# Reading a nanobody interface on a DUF6916 protein

A glutamate stands out on one strand of the target, a charged side chain beside a patch of isoleucine, alanine and leucine. It belongs to a DUF6916 domain-containing protein from the Rhizobium/Agrobacterium group.

The target sequence is: MSISILNAGHLRPFVGTSFNLINEGGTSRVLLDKVIEYPASTAPGSSRTAFSMFFSLQKSESAQIESGHFAIEHDDLETIALVYIERILGSRPDKIRLEAAFN

The binder, a nanobody, starts as: QVQLQESGGGLVQAGGSLRLSCAASGNTSGILIMGWYRQAPGKERELVASIIGDRYTKYADSVKGRFTISRDNAKNTVYLQMNSLKPEDTAVYYCAAATTDRPNTVFGPNSPGLYWGQGTQVTVSS

Structure prediction before any mutation:
């Protein structure tokens, strides 16, 4: 039986590890900074609590990533296809911050 | 809105080779991931290989070095080249695809968000 990776508990052990965000333009290597649950935002009858994955990567002249749809890939996990990932504002001027929300 | 058609299955002796093809039709512009699953009798469906975009590949440990997944950039067809086949590779092989019309889909054997082909039998005799 395959265990769904679309819940915060399964993903939390991977905080601090690197993931690949993949689209037709290429691959971006990012760090999973945190996984945050939002119980108050969880739909009634849902089998899982709403949560977000927060990623970062170092800002550089050549390393640019925009909001869009990505596959989220890690060697030890099933790939999550076609996740809309939003570039968000952060307090760290040297980093690009990204959020993938799962309801 | 996406249809997947497998071909290339059959009977082959151990040590032999087969090449599976999966052609996608319909609204194919949003396909990011294609891949192959297999299911042997009495066993759960398992990932064999996947290709994300045009070149990012993943393989089950049991097939690494023997199987190669590839994608034809001119059309929405994915291939599985299976070399050095073993009796334990005997299974029904299913093509699967993840598309933009079903976001946040896990590429996994029990995902309700994937499009699936009908399957093709591969039988490897000893």

All structures and outcomes here come from prediction, with no affinity measured. Residues are numbered sequentially along each chain, without an antibody numbering scheme.

The glutamate is target Glu73, and in the starting model it meets Tyr56 and Lys58 of the binder's CDR2 loop. CDR1 covers the neighbouring hydrophobic patch, while CDR3 pairs its backbone with the target's. Each step changes the binder's parent sequence, meaning the best design so far, and is judged against it.

## The CDR3 backbone and the base of CDR2

What happens if we change Thr105 to Arg in CDR3? Predicted affinity decreases sharply. The threonine makes a backbone hydrogen bond with target Ala81, whereas the arginine variant cannot be placed reliably. Arginine has the same backbone atoms, so its long, charged side chain may disturb the shape needed for pairing.

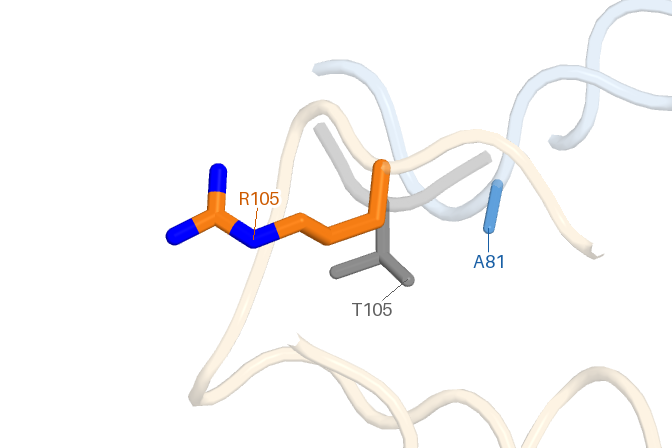
Thr105 to Arg near target Ala81, with the old side chain gray, the new one orange and the target blue. The close-ups each come from a single predicted structure, whose polar contacts are dashed; some don't hold up in repeat predictions, and the text doesn't count them.

And Ser50 to Ala, at the base of CDR2? Computed binding goes up, and Ala50 joins the parent sequence. Neither residue keeps a contact with the target, although binder Tyr56 now rests against target Thr27. Removing the hydroxyl may help indirectly, by altering how the loop settles.

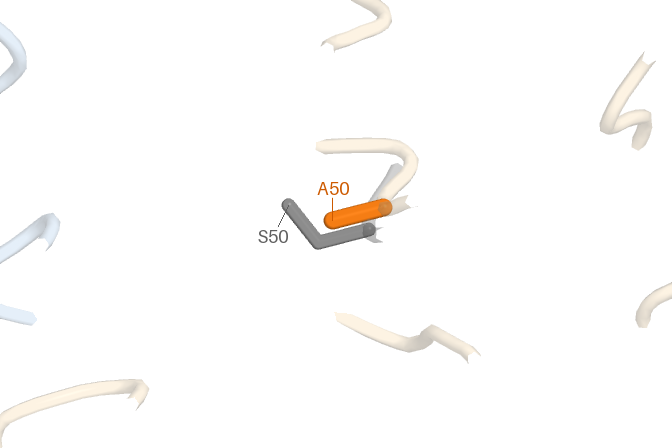
Ser50 to Ala, with no target residue near enough to draw.

What about Asp54 to Asn in CDR2, with Asn104 to Tyr and Val106 to Lys in CDR3? Predicted affinity is essentially unchanged, and none is kept. Position 54 still only grazes target Glu24. Tyr104 gives up backbone bonds to target Ala81 and Leu82, and Lys106 trades target Ile3 and Glu78 for Ile5. Neighbouring backbone bonds also go, but new contacts, including binder Leu47 with target Glu78, may compensate.

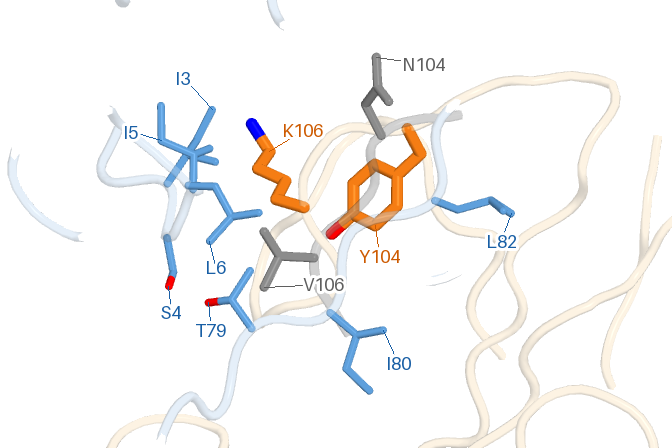
Asn104 to Tyr and Val106 to Lys, with target Ile3, Ile5, Ile80 and Leu82.

How does Val106 to Phe fare alone? It underperforms in silico. Valine sits against target Ile3 and Glu78; the ring leaves Glu78 and spreads across target Ile3 through Leu6, plus Ile80. That broader contact does not explain the loss, and it warns us against equating contact with affinity.

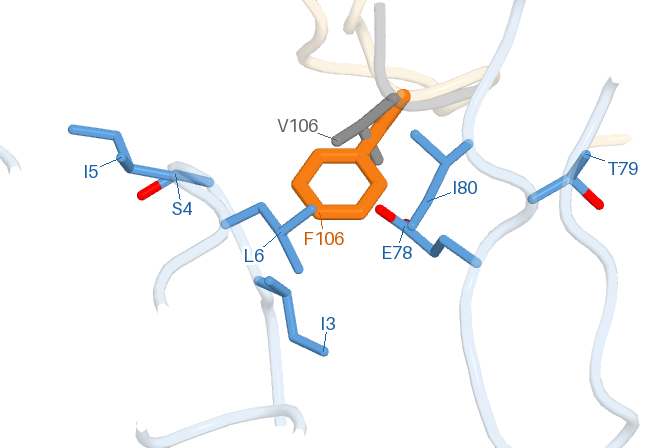
Val106 to Phe among target Ile3 through Leu6, Glu78 and Ile80.

## CDR2 and the surface around Glu73

What follows from changing Lys58 to Val? This is expected to enhance affinity, and Val58 is carried forward. Lysine forms a salt bridge with target Glu73 and hydrogen bonds to the backbone of target His74 and Leu77. Valine instead leans on target Ile80, and the binder shifts, bringing its Ile33 and Ile52 onto target Ala71. In this setting, hydrophobic packing appears to repay the lost polar bonds.

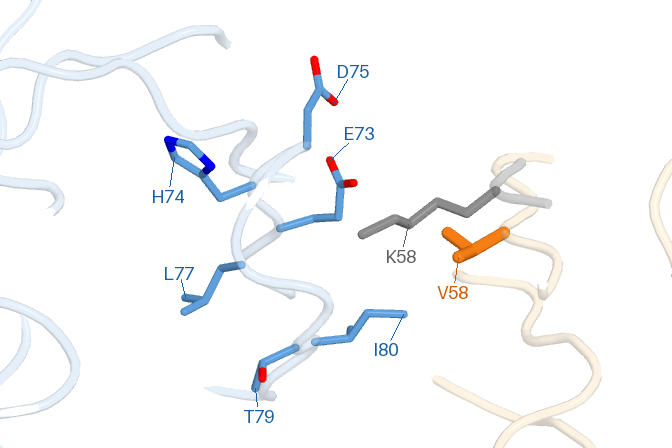
Lys58 to Val beside target Glu73, His74, Leu77 and Ile80.

Suppose we combine Ile52 to Tyr in CDR2 with Gly108 to Ser and Pro112 to Gly in CDR3? Computed binding goes down steeply, and no dependable complex emerges. In the parent, Ile52 fits against target Ile22 and Ala71, Pro112 lies on target Ser4 and Ile5, and Gly108 has no lasting partner. Crowding by tyrosine or altered loop flexibility could each be responsible.

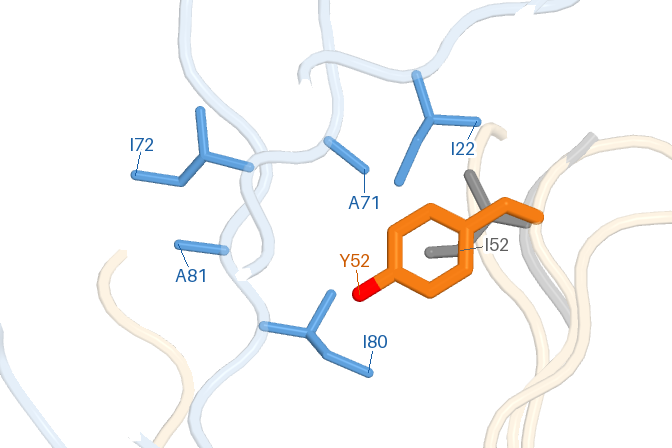
Ile52 to Tyr, laid onto the parent's pose, near target Ile22, Ala71 and Ile80.

What do Arg55 to Gly and Val58 to Lys do together? The pair underperforms badly in silico. Position 55 stays out of steady contact, and Lys58 recovers its bonds around target Glu73. The binder shifts, however, its Ile33 and Ile52 leaving target Ala71 and its Ile33 also leaving target Leu82. That lost packing may be the cost, though neither change can be blamed alone.

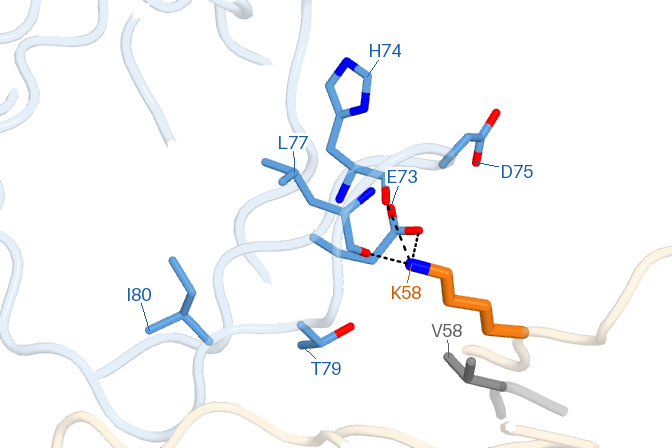
Val58 to Lys with target Glu73, His74, Leu77 and Ile80.

## The hydrophobic patch and its borders

How about Leu32 to Ile in CDR1, with Asn110 to Leu in CDR3? Predicted affinity decreases greatly. Leu32 nestles among target Asn23, Phe70, Ala71 and Leu82; in a shifted complex, isoleucine reaches only Glu24 and Leu82. Position 110 merely skims the target's N-terminus either way. Branching closer to the backbone may suit position 32 poorly, although the second change clouds that inference.

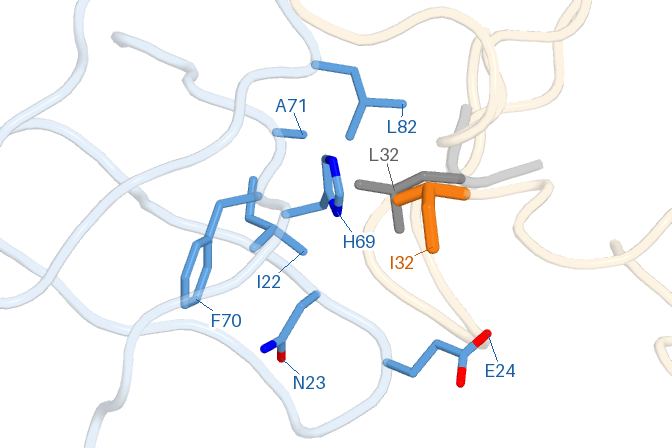
Leu32 to Ile among target Asn23, Glu24, Phe70, Ala71 and Leu82.

What does Thr105 to Asp do? It is expected to reduce affinity severely. In this parent the threonine's backbone bonds with target Leu82, while the aspartate variant finds no convincing placement. Both charges have now fared poorly here, suggesting a need for an uncharged, beta-branched residue, a kind that favors an extended backbone.

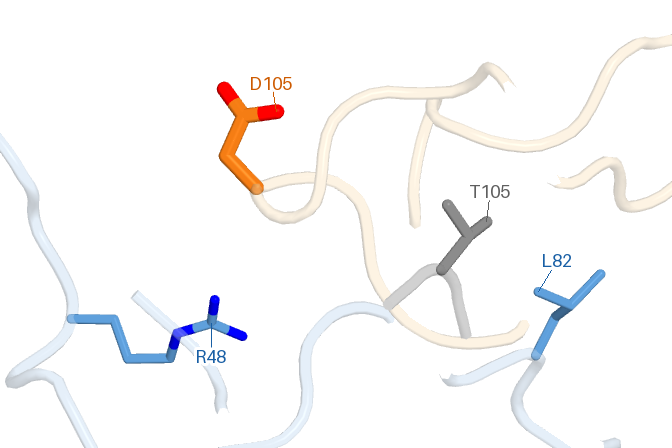
Thr105 to Asp, superimposed on the parent's pose, with target Arg48 and Leu82.

And if Tyr56 to Glu accompanies Asn110 to Ser? Computed binding goes far down, leaving the arrangement uncertain. Tyr56 hydrogen bonds to target Asn20 and Glu73 and covers Ile22, whereas binder Asn110 only brushes target Ser4. Losing the ring and bringing a negative charge toward Glu73 is the likelier cause, though it is not isolated.

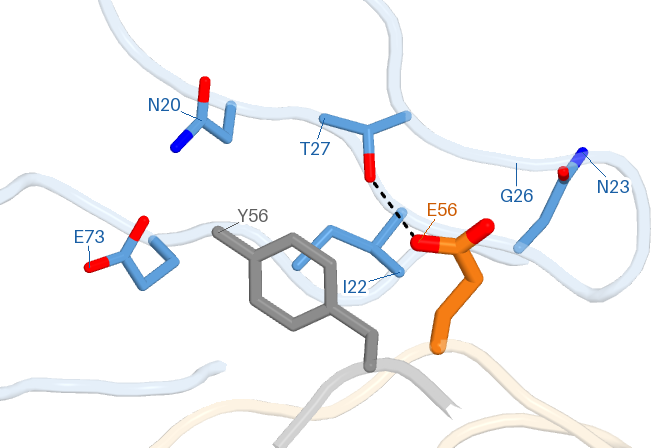
Tyr56 to Glu near target Asn20, Ile22, Thr27 and Glu73.

What comes of reversing a CDR3 charge, Asp101 to Lys? Predicted affinity holds about level, so the parent stands. Neither side chain engages the target steadily. Elsewhere, gains and losses seem to balance, with binder Ile52 replacing Val58 against target Ile80, for example.

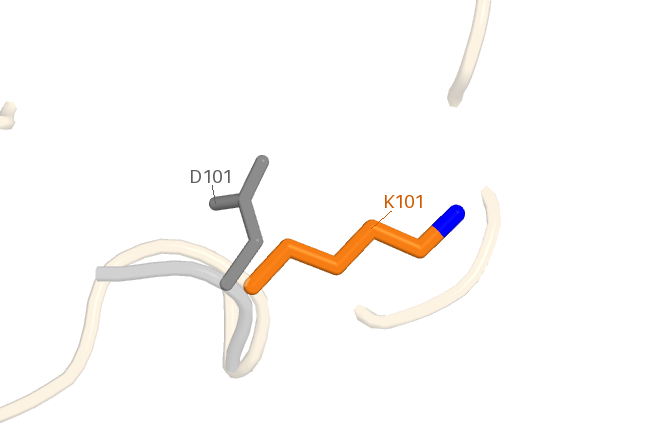
Asp101 to Lys, with no target residue within drawing range.

## CDR3 from the target's N-terminus to its strands

How does the interface respond to Ser111 to Leu? The variant underperforms by a wide margin in silico. Serine lies against target Ser4 and hydrogen bonds to its backbone; leucine has only a glancing contact with target Ile5. A small polar side chain probably suits this exposed backbone better than a bulky hydrocarbon.

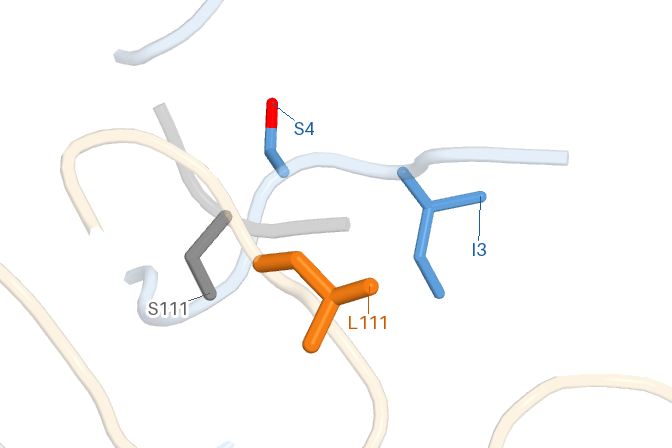
Ser111 to Leu beside target Ile3 and Ser4.

What of Ala98 to Thr with Pro103 to Met? Predicted affinity decreases markedly, with no trustworthy model of the complex. Ala98 sits against target Leu82, and Pro103 lightly meets target His69, Leu82 and Tyr84. Added bulk at 98 or the loss of proline's rigidity could unsettle the loop.

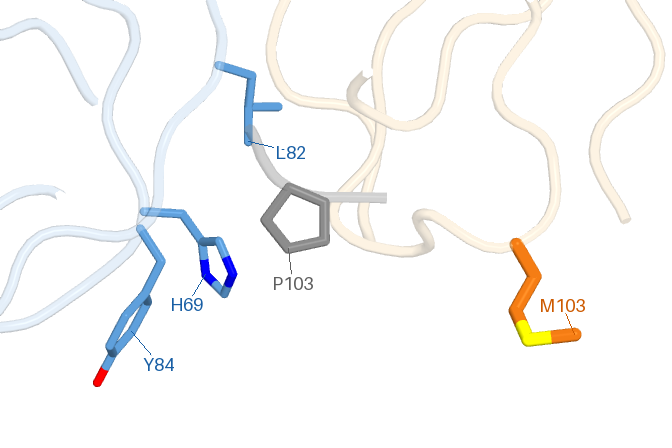
Pro103 to Met, placed on the parent's pose, near target His69, Leu82 and Tyr84.

Where do Ile31 to Leu in CDR1, Thr105 to Met and Asn110 to Gly take us? Computed binding goes down heavily, and the binder has no well-defined position. Ile31 and Asn110 only graze target Glu24 and Ser4, respectively, while Thr105 pairs with target Leu82. Suspicion falls on methionine, which lacks a beta branch, but the effects cannot be separated.

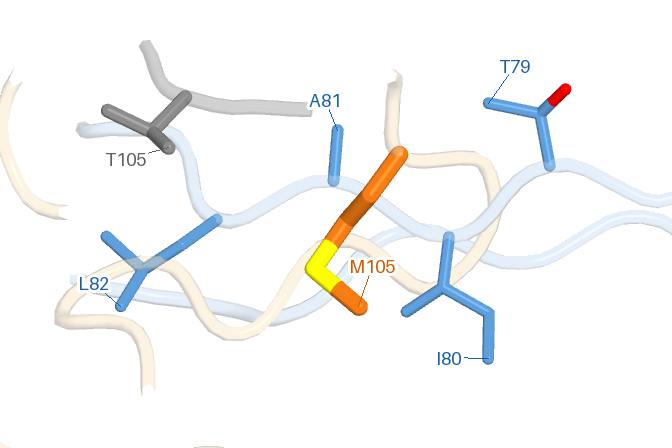
Thr105 to Met, overlaid on the parent's pose, alongside target Thr79 through Leu82.

What if we make Leu32 to Pro, Pro103 to Arg and Pro112 to Ile at once? The set is expected to reduce affinity greatly. The binder moves, Pro32 abandons leucine's seat around target Phe70 and Ala71, and Ile112 loses proline's hold on target Ser4 and Ile5. Arg103 gains target Tyr84 and a salt bridge to Glu86, apparently too little in return.

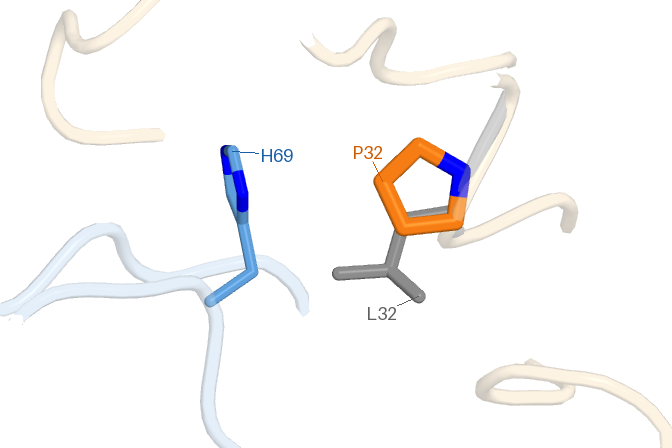
Leu32 to Pro near target His69, with the old binder laid onto the new pose.

## Around target Ile80 and Leu82

What happens when Val58 to Lys comes with Pro109 to Ile in CDR3? The pair outperforms the parent in silico, and both changes stay. Lys58 regains its bonds to target Glu73, His74 and Leu77, this time also lying against Glu78 and Ile80. Position 109 swaps a faint contact with target Ser2 for one with Thr79. Binder Ile33 and Ile52 both gain target Ile80, and Ile33 keeps target Ala71. Lysine's value thus seems to depend on the hydrophobic packing that accompanies it.

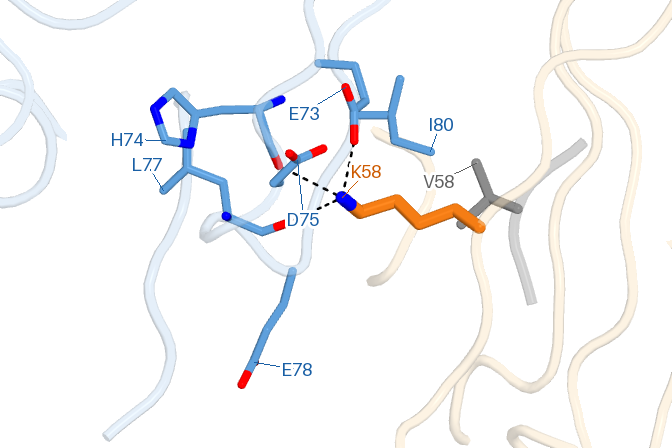
Val58 to Lys among target Glu73, His74, Leu77, Glu78 and Ile80.

How does CDR1 take Ile33 to Tyr? Predicted affinity decreases steeply. Isoleucine spans target Ala71 and Ile80, while tyrosine moves to Thr79, and binder Ile52 and Lys58 lose target Ile80 too. The ring is probably too large for this aliphatic cluster.

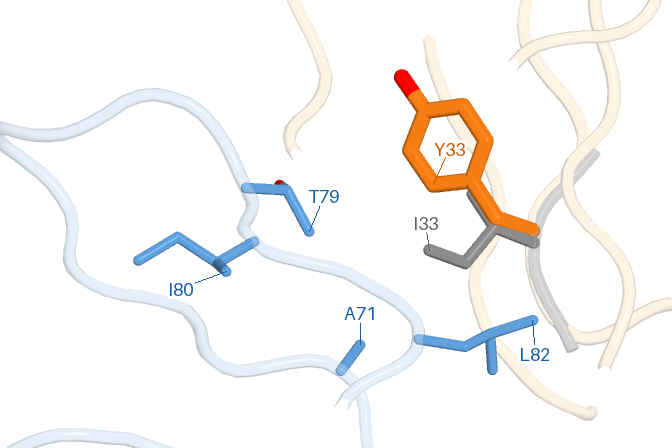
Ile33 to Tyr with target Ala71, Thr79, Ile80 and Leu82.

And Ala98 to Asp, at the start of CDR3? Computed binding goes down sharply, and no reliable complex remains. Alanine only just reaches target Leu82 in this parent, but a carboxylate there would plausibly be shielded from water beside that leucine, an unfavorable place for a charge.

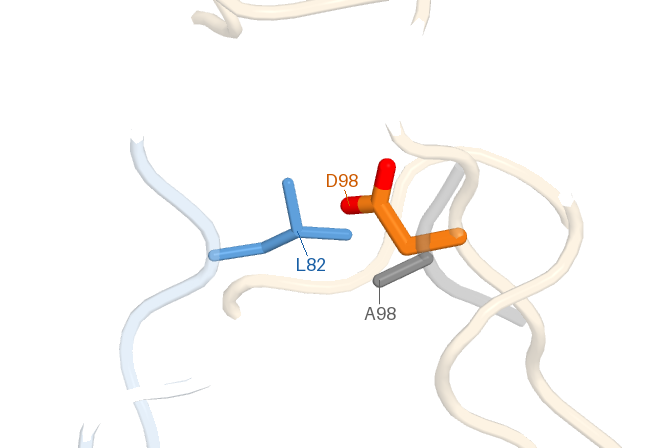
Ala98 to Asp, set onto the parent's pose, next to target Leu82.

What do Arg55 to Gly, Asp101 to Lys and Thr105 to Val give together? Predicted affinity increases, and all three are kept. Positions 55 and 101 still lack steady partners, and Val105 preserves the backbone bond with target Leu82. Binder Leu32, Pro103 and Ile109 add packing against target Glu24, His69 and Ile5, respectively, although binder Thr100 loses a hydrogen bond to His69. Valine shares threonine's branched shape, which may explain its acceptance, but the credit belongs to the set.

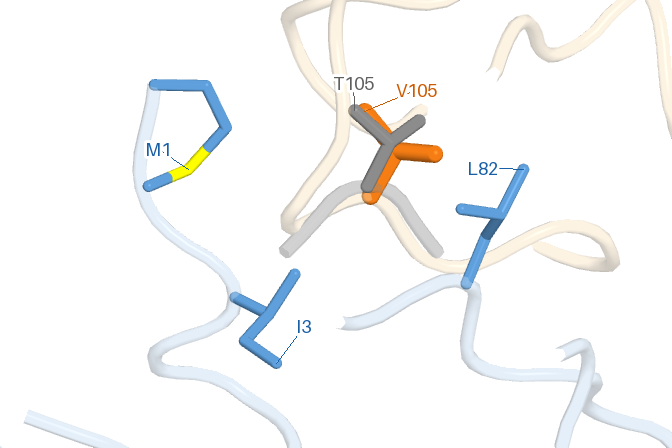
Thr105 to Val near target Met1, Ile3 and Leu82.

## The whole interface

The best design far outperforms the start in silico. It carries Ser50 to Ala, Arg55 to Gly, Asp101 to Lys, Thr105 to Val and Pro109 to Ile, with lysine back at 58.

Its sequence is: QVQLQESGGGLVQAGGSLRLSCAASGNTSGILIMGWYRQAPGKERELVAAIIGDGYTKYADSVKGRFTISRDNAKNTVYLQMNSLKPEDTAVYYCAAATTKRPNVVFGINSPGLYWGQGTQVTVSS

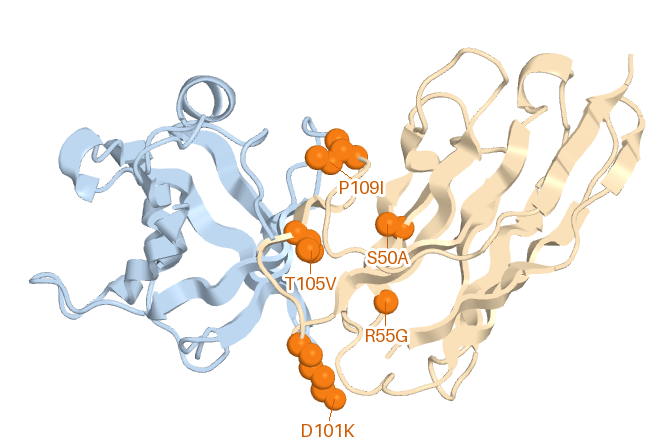
The final complex, with the target pale blue, the binder pale orange and side chains that differ from the start as orange spheres.

So what does this target want? The predictions favor aliphatic side chains, binder Leu32, Ile33 and Ile52, over the patch formed by target Ile22, Ala71, Ile80 and Leu82. Beside target Glu73 they favor Tyr56 as a hydrogen-bonding ring, and Lys58 when the nearby packing holds; valine can serve at 58 in another setting. In CDR3 they favor backbone pairing from binder residues 104, 105 and 107 to target Ile80 and Leu82, with threonine or valine at 105. Small residues suit the margins: alanine at 50 and 98, serine at 111.

The same predictions argue against charge at 105, aspartate at 98, tyrosine at 33, phenylalanine at 106 and leucine at 111, and against gaining a salt bridge at the expense of the hydrophobic patch.